The target was a DUF4248 domain-containing protein from Bacteroidaceae, possibly a single domain of it, with this sequence: MIQEEKAFIIKAYDKAELAELYSPGRTAAAALQTLYRWMQRNMPLQKELNEAGYNKYRHSFLKHEVAIIVKHLGEP

Its site combined a helical surface with an adjoining loop. The binder was an antibody Fv, which began as: VH: QVQLVQSGAEVKKPGASVKVSCKASGYDFTLYEMHWVRQAPGQGLEWMGYIDLSNGETKYNEKFRGKATMTSDTSASTAYMELSSLRSDDTAVYYCARDPFFDTGLDYWGQGTTVTVSS VL: DIVMTQSPSTLSASVGDRVTITCKASQDIDFSLAWYQQKPGKAPKLLISDAASLESGVPSRFSGSGSGTEFTLTISSLQPDDFATYFCQQGGEEQYTFGQGTKLEIK

Here is the predicted structure of the unmutated complex.
């Protein structure tokens, strides 16, 4: 019997997609709310994303932005 | 506690200019955008634009391009909006409001600055 | 520009009523919708971010729902403090737009 575990990969993600990985089993809206709340409370994360040129209006996180998020929040 | 404190009410004649200030406290000023919103008497809210407080870049509602100029002084944690060539229809309350880094919504607002333009 | 159409323009209701205000976007804005309350002579107050996210200190009788192009604000049991004007606002692009507002009045 082969048990498959999802391995998290640092790559670009749609924002809702990454949020759902951090909050499995929730709607996209609830998952985004949770992820944004965690990120908003993490000032070092915000500063590092700003320095990396994070664009709030882009629908996805870029690979290097995902690396920053995982660095501060841990893997989903 | 986050606070945005705006400069006081102004009464101006047509053709003059006015500069409204918005002093921020209680957070890292450069991590947020500062938006400006106006409300003419008895009217709804009208978005004017923002300034990115990390780099000074601006985005204007095209209606206000050439009318409004948004600037900042990061050492004073203060954003400014200047209105030029004032006309009577520029009479309104002008608000500054902070845009959070991730989610949608202007989460903290200044108390508003009433600008009255009358001959 | 993304046009936000709010309905109704005026709503009369009594304390204890359940009220619903609707906001329609001219194009898909996903979840990027905020709701504000404004009382006369005061700055707007953010109630709800990202369509459904209740802001800290906002009573739980307020709720938001929707995605894409149609959104609602619901007050489950109207209180005297809730008589105000309500605005929706889209943040799906850099240029924000507000709905024209809904005035909620005592019946």
């Amino acid at each position: 019997m082969i048990q498959e575990e999802k391995a998290f990969i640092i790559k670009a993600y749609d924002k809702a997609e990454l949020a759902e990985l951090y909050s499995p089993g929730r709607t996209a809206a609830a998952a985004l709310q949770t992820l944004y709340r965690w990120m908003q409370r993490n000032m070092p994360l915000q500063k590092e994303l700003n320095e990396a040129g994070y664009n709030k209006y882009r629908h996805s996180f870029l690979k290097h932005e995902v690396a920053i998020i995982v660095k501060h929040l841990g893997e989903p | 506690q986050v606070q945005l404190v705006q400069s006081g009410a102004e009464v101006k004649k047509p053709g003059a200019s006015v500069k409204v200030s918005c002093k921020a406290s209680g957070y890292d000023f450069t991590l947020y955008e500062m938006h400006w919103v106006r409300q003419a008497p008895g009217q709804g809210l009208e978005w004017m634009g923002y300034i990115d407080l990390s780099n000074g870049e601006t985005k204007y509602n095209e209606k206000f391009r050439g009318k409004a100029t948004m600037t900042s002084d990061t050492s004073a944690s203060t954003a400014y909006m200047e209105l030029s060539s004032l006309r009577s229809d520029d009479t309104a309350v002008y608000y500054c409001a902070r845009d959070p880094f991730f989610d949608t919504g202007l989460d903290y607002w200044g108390q508003g600055t009433t600008v009255t333009v009358s001959s | 520009d993304i046009v936000m159409t709010q309905s109704p323009s005026t709503l009369s209701a009594s304390v204890g009523d359940r009220v619903t205000i609707t906001c329609k976007a001219s194009q898909d804005i996903d979840f990027s919708l905020a709701w504000y309350q404004q009382k006369p002579g005061k700055a707007p107050k953010l109630l709800i971010s990202d369509a459904a996210s209740l802001e800290s200190g906002v009573p739980s009788r307020f709720s938001g729902s929707g995605s894409g192009t149609e959104f609602t604000l619901t007050i489950s049991s109207l209180q005297p403090d809730d008589f105000a004007t309500y605005f929706c606002q889209q943040g799906g692009e850099e240029q924000y737009t507000f709905g024209q507002g809904t005035k909620l009045e005592i019946k």

All structures and binding outcomes here came from computation, and none was measured. Binder residues carry H: (heavy) or L: (light), target residues have no prefix, and numbering is sequential along each chain.

At the start, CDR-H3 laid H:Phe101 and H:Phe102 against the helical surface and bonded to Lys56 in the loop. CDR-H1 reached Gln40, Met43, Gln46, Lys47 and Tyr57, while the light chain met the stretch from Ala28 to Tyr36, as well as Tyr57. Each candidate was made from, and compared with, the best design so far, called the template.

Given H:p.Asp99Ser in CDR-H3, the binder was predicted to bind better. The aspartate had formed a salt bridge with Lys56, and serine made a hydrogen bond there instead. H:Glu33 took over the salt bridge, and both it and H:Tyr50 came to rest against Tyr57. The lysine thus kept a charged partner, and removing a carboxylate may have let the target loop settle more closely. This candidate became the template.

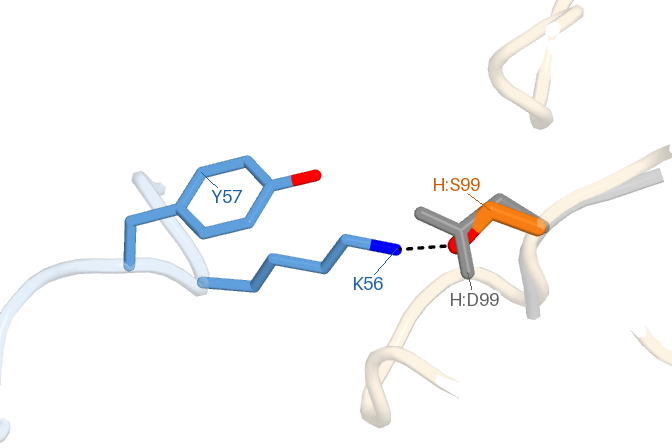
H:p.Asp99Ser beside Lys56 and Tyr57, with the old side chain gray, the new one orange and target residues blue. Only one of the repeated predictions is pictured each time, with dashes for its possible hydrogen bonds; the text follows the consensus of the predictions, so the two can differ.

H:p.Phe102Trp was annotated as probably a worse binder. At this CDR-H3 position, phenylalanine had nestled among Tyr36, Met39, Gln40, Leu45, Gln46, Leu49 and Tyr54. Tryptophan kept only Tyr36, Gln40 and Gln46, suggesting that the larger indole could not fit in among the methionine and leucines. The mutation was dropped.

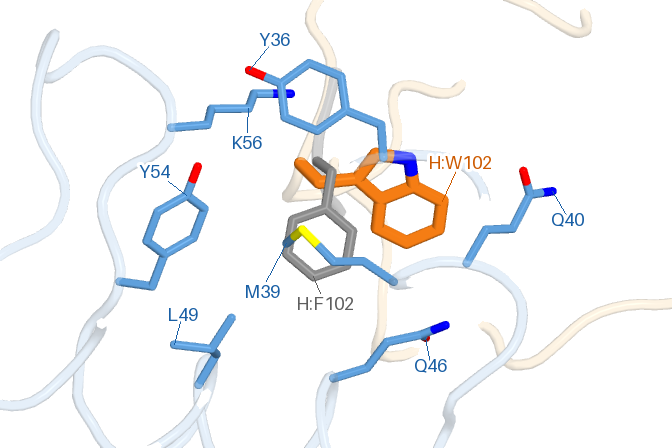
H:p.Phe102Trp with Tyr36, Met39, Gln40, Gln46, Leu49 and Tyr54.

For H:p.Tyr32Arg together with H:p.Phe102Tyr, predicted affinity was compromised. In CDR-H1, arginine only grazed Gln40 and Gln46, as tyrosine had. H:Tyr102 retained much of the old ring's packing but lost Leu45 and Leu49, perhaps because a hydroxyl suited those nonpolar neighbours poorly. The pairing left each mutation's share unresolved, and neither was kept.

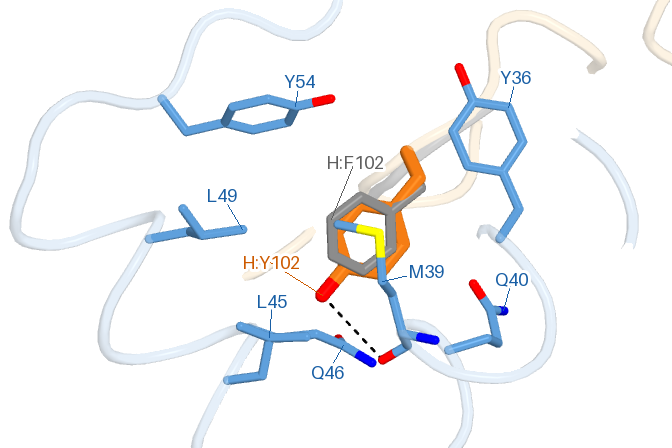
H:p.Phe102Tyr among Tyr36, Met39, Gln40, Leu45, Gln46, Leu49 and Tyr54.

The H:p.Ser54Tyr variant was set against the template, and its modelled binding was superior. The CDR-H2 serine had scarcely reached Asn50, whereas tyrosine lay against it. The longer aromatic side chain plausibly covered target surface that serine left open, although L:Phe31 lost contact with Leu32. The mutation was carried forward.

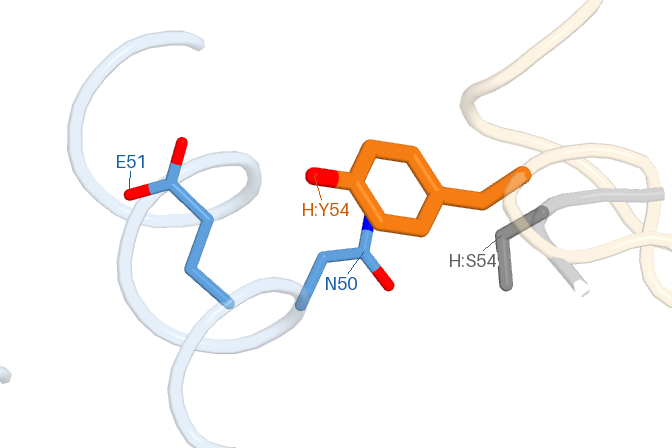
H:p.Ser54Tyr near Asn50 and Glu51.

With H:p.Phe102Ser, the binder was expected to bind worse. Serine touched only Tyr36, giving up Met39, Gln40, Gln46, Leu49 and Tyr54, and H:Phe101 parted from Asn50. A small polar group presumably left the hydrophobic pocket unfilled, which a new hydrogen bond from L:Glu94 to Asn55 apparently could not offset. The template kept its phenylalanine.

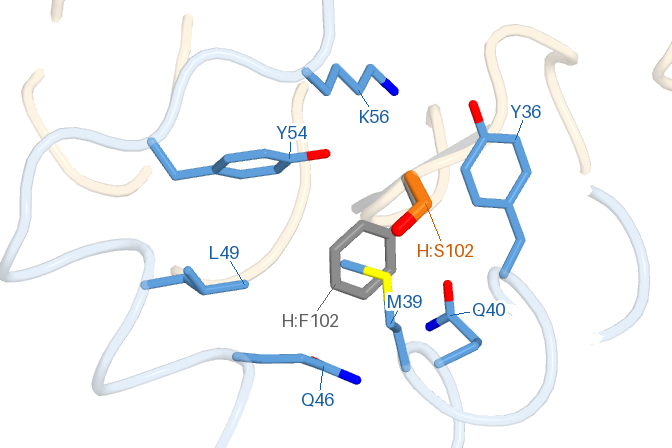
H:p.Phe102Ser with Tyr36, Met39, Gln40, Gln46, Leu49 and Tyr54.

The pair H:p.Glu33Asp and H:p.Phe102Leu was marked as a far worse binder in the prediction. In CDR-H1, the shorter acid preserved the Lys56 salt bridge and Tyr57 hydrogen bond but no longer lay against Tyr57, which also exchanged a hydrogen bond with L:Tyr96 for one with H:His35. Leucine held Tyr36, Met39 and Tyr54 but missed Gln40, Gln46 and Leu49. Thinner packing at either position could have contributed, and both mutations were discarded.

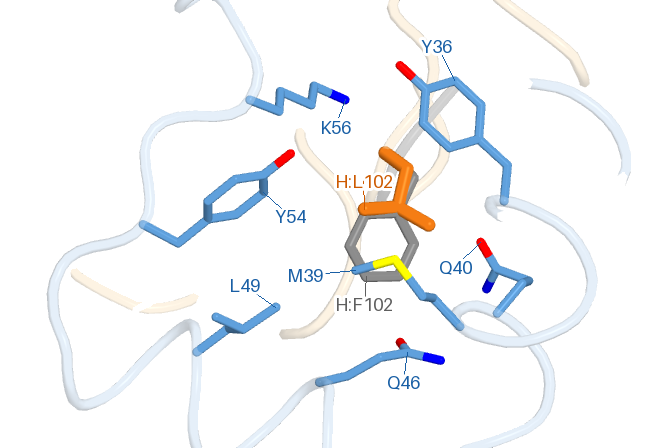
H:p.Phe102Leu among Tyr36, Met39, Gln40, Gln46, Leu49 and Tyr54.

For H:p.Leu31Phe in CDR-H1, computed affinity was essentially unaltered. Phenylalanine maintained leucine's contacts with Met43 and Gln46, reached Lys47 and added a backbone hydrogen bond to Gln40, while L:Phe31 lost Ala29. The extra local contacts brought no evident benefit, so leucine stayed.

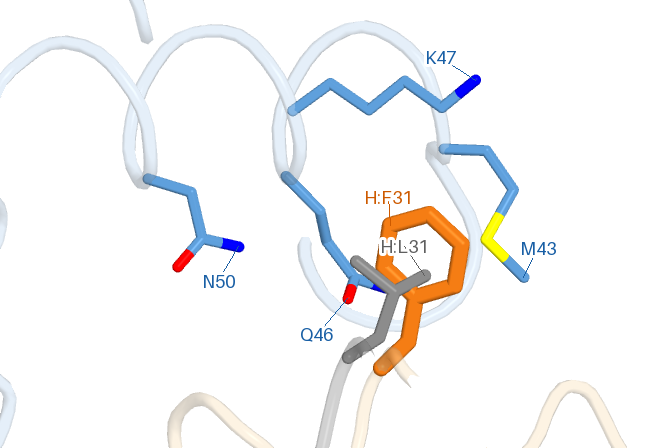
H:p.Leu31Phe beside Met43, Gln46, Lys47 and Asn50.

When H:p.Phe102Tyr alone was compared with the template, its predicted binding was far inferior. Tyrosine hydrogen-bonded to Gln40 and lay against it and Tyr36, but left Met39, Gln46, Leu49 and Tyr54. H:Phe101 picked up Met39 and lost Asn50. Burying a hydroxyl without a partner is costly, which may have drawn the ring out of position. This rejected candidate isolated the tyrosine, though on a different template from the earlier pair.

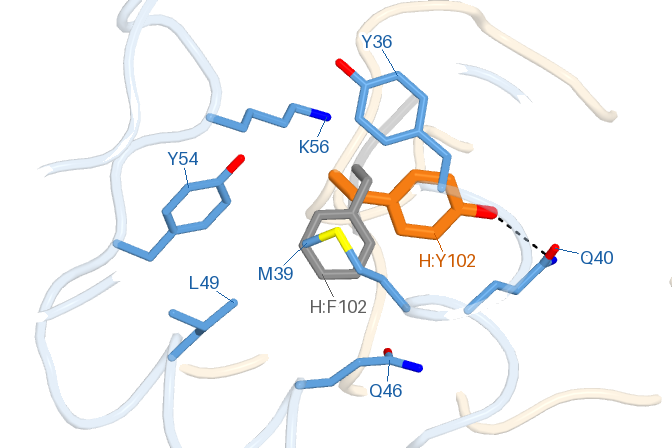
H:p.Phe102Tyr with Tyr36, Met39, Gln40, Gln46, Leu49 and Tyr54.

Given L:p.Ser53Gln in CDR-L2, the binder was predicted to bind much as before. Serine already touched Gln33, and glutamine added a hydrogen bond to it. Such a bond may have done little more than repay the cost of displacing water and ordering a longer side chain. The template was unchanged.

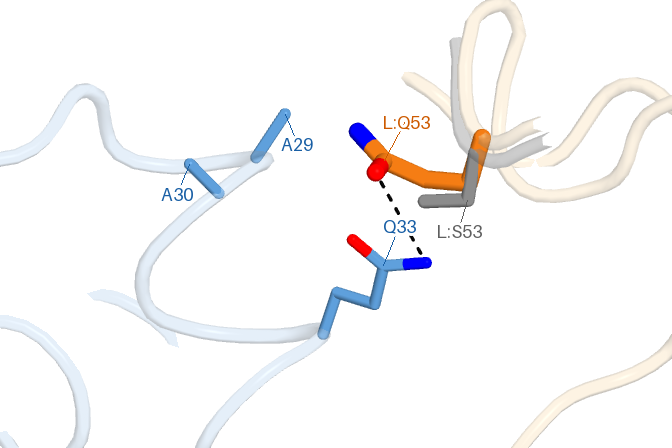
L:p.Ser53Gln near Ala29, Ala30 and Gln33.

H:p.Thr104Ile in CDR-H3 was annotated as probably neutral. Threonine had rested against Tyr57, while isoleucine only brushed Lys56 and Tyr57. H:Leu31 and H:Tyr32 gained contacts with Gln40 and L:Phe31 regained Leu32, but H:Glu33 and H:Tyr50 lost their packing with Tyr57, and H:Phe101 with Leu49. These shifts seemed to cancel, and threonine was retained.

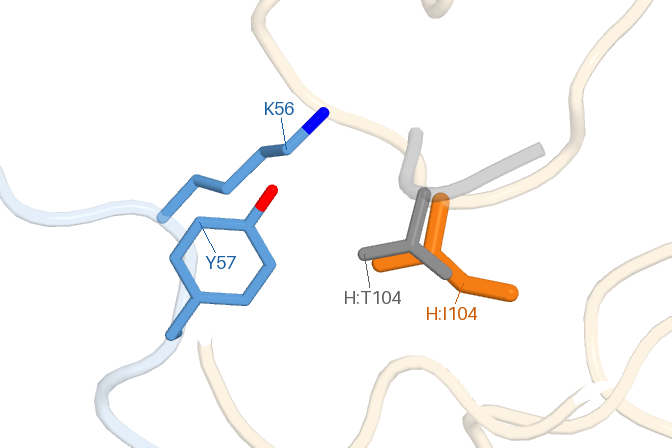
H:p.Thr104Ile beside Lys56 and Tyr57.

For H:p.Pro100Ala in CDR-H3, modelled affinity was reduced. Both residues made the same backbone hydrogen bond to Lys56, so the contacts did not explain the result. Proline restricts backbone motion and may have held the loop in a shape suited to the target. It remained in the template.

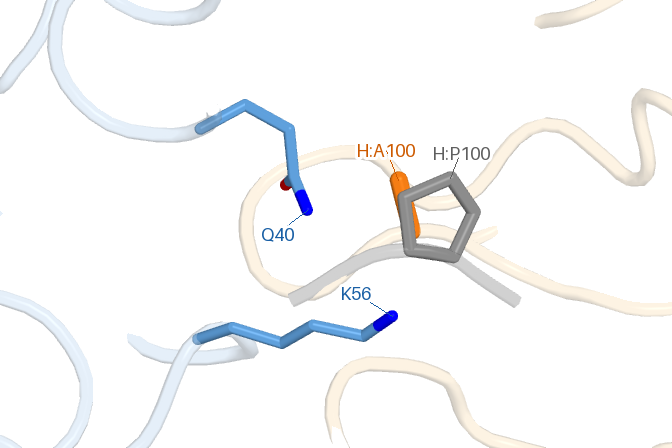
H:p.Pro100Ala with Gln40 and Lys56.

Set against the template, the L:p.Asp50Glu variant was indistinguishable in predicted binding. The longer CDR-L2 side chain turned a glancing approach to Tyr36 into real packing, with no change of charge. That added surface was probably too modest to matter, and the mutation was not adopted.

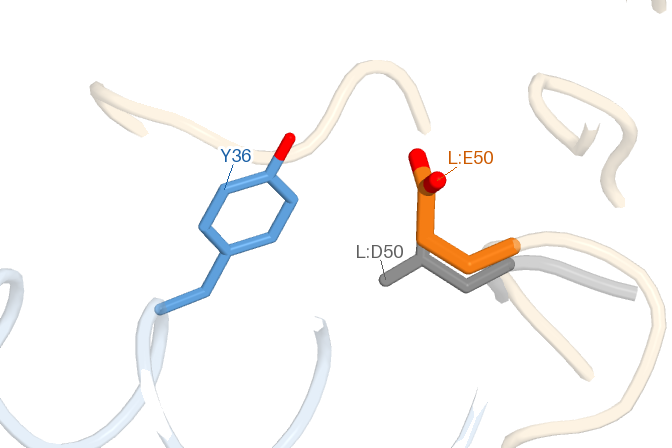
L:p.Asp50Glu next to Tyr36.

With L:p.Gly92Tyr in CDR-L3, the binder was expected to bind better. Glycine had offered His59 only a backbone hydrogen bond. Tyrosine preserved that bond and brought a side chain against the histidine, while H:Asp28 gained contact with Met43. As at H:Tyr54, an aromatic ring appeared to cover surface that a small residue had left unused. This candidate became the template.

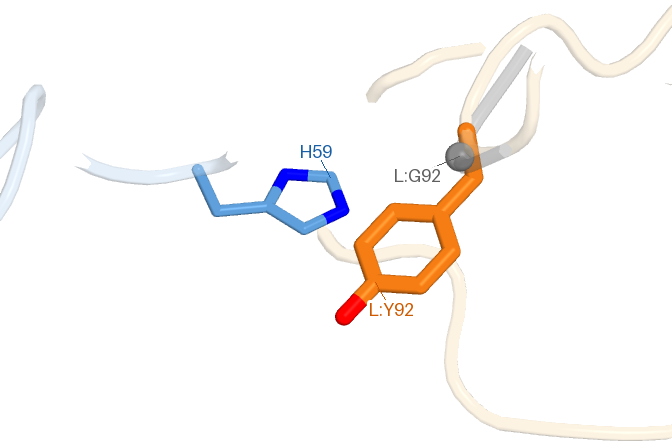
L:p.Gly92Tyr next to His59.

The combination of H:p.Phe101Met and H:p.Asp103Gly in CDR-H3 was marked as a better binder in the prediction. Methionine kept the backbone hydrogen bond to Gln40 and the packing with Gln46 and Tyr54, but relinquished Leu49 and Asn50. Glycine kept the backbone bond to Lys56. Elsewhere, H:Glu33 lost its Lys56 salt bridge, H:Asp28 left Met43 and H:Thr104 left Tyr57, so the contacts did not account for the gain. A more pliable loop might have seated H:Phe102 with less strain. Neither mutation was tried alone, and both were carried forward.

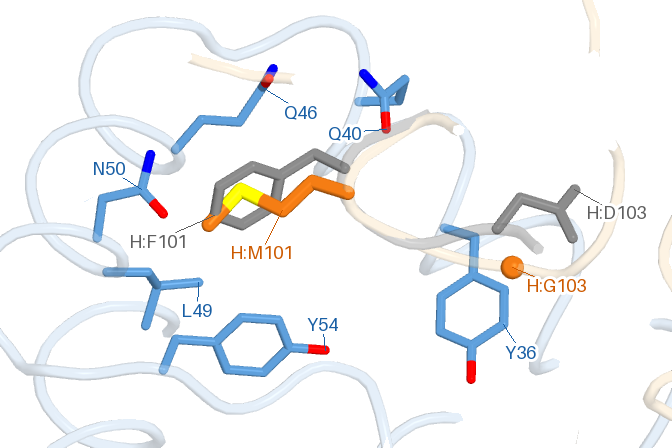
H:p.Phe101Met and H:p.Asp103Gly with Tyr36, Gln40, Gln46, Leu49, Asn50 and Tyr54.

For H:p.Phe102Val with H:p.Gly103Thr, predicted affinity was severely compromised. The variant could not be placed reliably on the target, leaving the fate of the pocket contacts and the Lys56 backbone bond unknown. Valine may have been too short to replace the ring, and adjacent beta-branched residues may have distorted CDR-H3. Their effects could not be separated, and neither was kept.

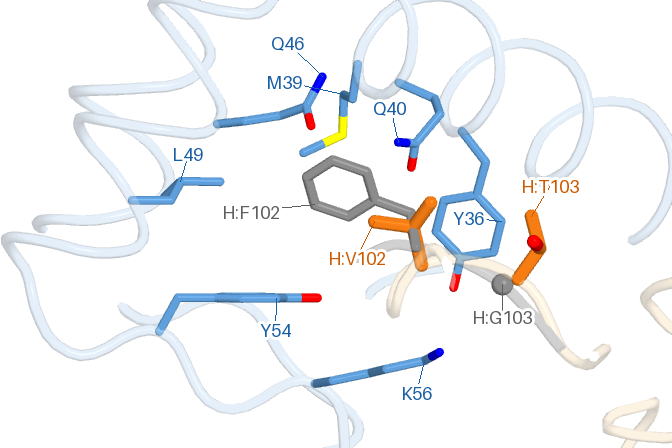
H:p.Phe102Val and H:p.Gly103Thr laid onto the template's pose, with Tyr36, Met39, Leu49, Tyr54 and Lys56.

The L:p.Phe31Leu variant was compared with the template, and its computed binding was about equal. Leucine in CDR-L1 lay against Ala28 and Ala29 as phenylalanine had, suggesting that these small nonpolar residues did not need an aromatic partner. Phenylalanine stayed.

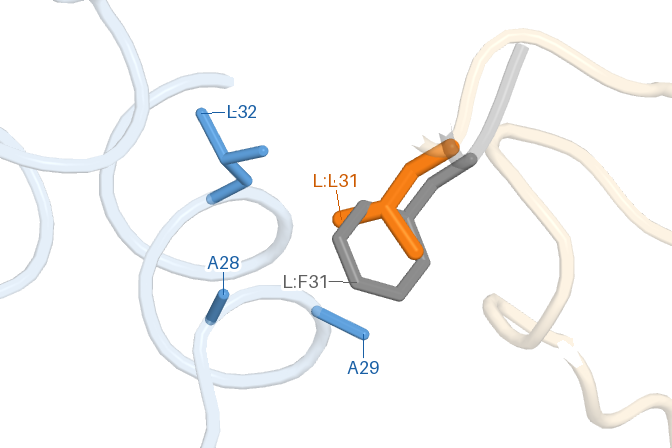
L:p.Phe31Leu near Ala28, Ala29 and Leu32.

Given L:p.Glu94Asp in CDR-L3, the binder was predicted to bind no differently. Either acid rested against Tyr57, so side-chain length seemed to matter little between them. The template kept glutamate.

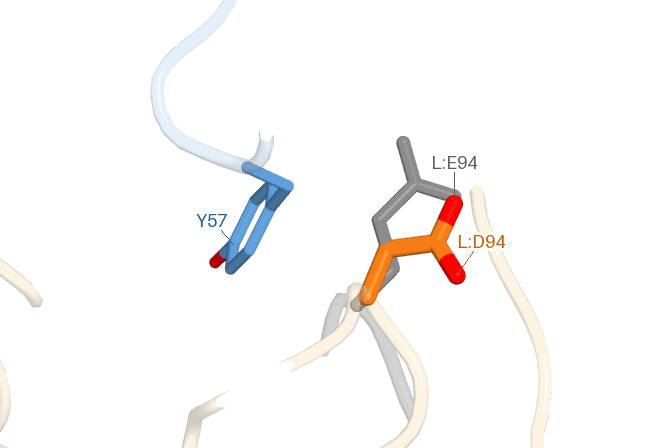
L:p.Glu94Asp beside Tyr57.

L:p.Ser32Ala in CDR-L1 was annotated as probably a neutral change. Neither residue made a consistent contact with the target, so losing the hydroxyl presumably cost nothing at the interface. The mutation was not retained.

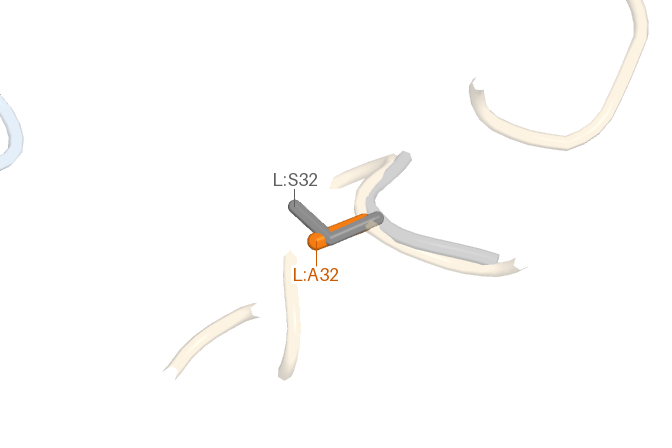
L:p.Ser32Ala, with no target residue close enough to be drawn.

The best design overall carried H:p.Ser54Tyr, H:p.Asp99Ser, H:p.Phe101Met, H:p.Asp103Gly and L:p.Gly92Tyr. It had a confidently modelled interface and was predicted to bind far better than the starting Fv. Its sequence was: VH: QVQLVQSGAEVKKPGASVKVSCKASGYDFTLYEMHWVRQAPGQGLEWMGYIDLYNGETKYNEKFRGKATMTSDTSASTAYMELSSLRSDDTAVYYCARSPMFGTGLDYWGQGTTVTVSS VL: DIVMTQSPSTLSASVGDRVTITCKASQDIDFSLAWYQQKPGKAPKLLISDAASLESGVPSRFSGSGSGTEFTLTISSLQPDDFATYFCQQGYEEQYTFGQGTKLEIK

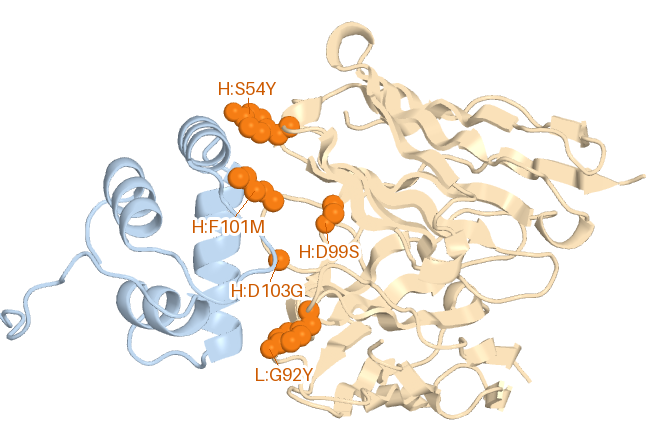
The whole final complex, with the target pale blue, the binder pale orange and side chains that differ from the start as orange spheres.

The predictions favored, above all, a phenylalanine like H:Phe102 in the pocket formed by Tyr36, Met39, Gln40, Gln46, Leu49 and Tyr54. Every candidate that replaced it fared worse, and each replacement that could be placed lost Leu49. Around it, they favored a small neutral hydrogen-bonding residue at H:Ser99, the constrained H:Pro100, and H:Met101 with H:Gly103 as a pair, giving a loop that held Lys56 through hydrogen bonds. Further out, tyrosine was preferred to a small residue at H:Tyr54, facing Asn50, and at L:Tyr92, facing His59. H:Glu33, H:Tyr50, L:Glu94 and L:Tyr96 surrounded Tyr57, and H:Asp28 paired with Lys47, although the need for those contacts was not isolated.

Conservative swaps at the periphery offered no predicted gain, even when they added a contact. The changes to avoid were alanine in place of H:Pro100 and any of the larger, smaller or more polar substitutes tried for H:Phe102.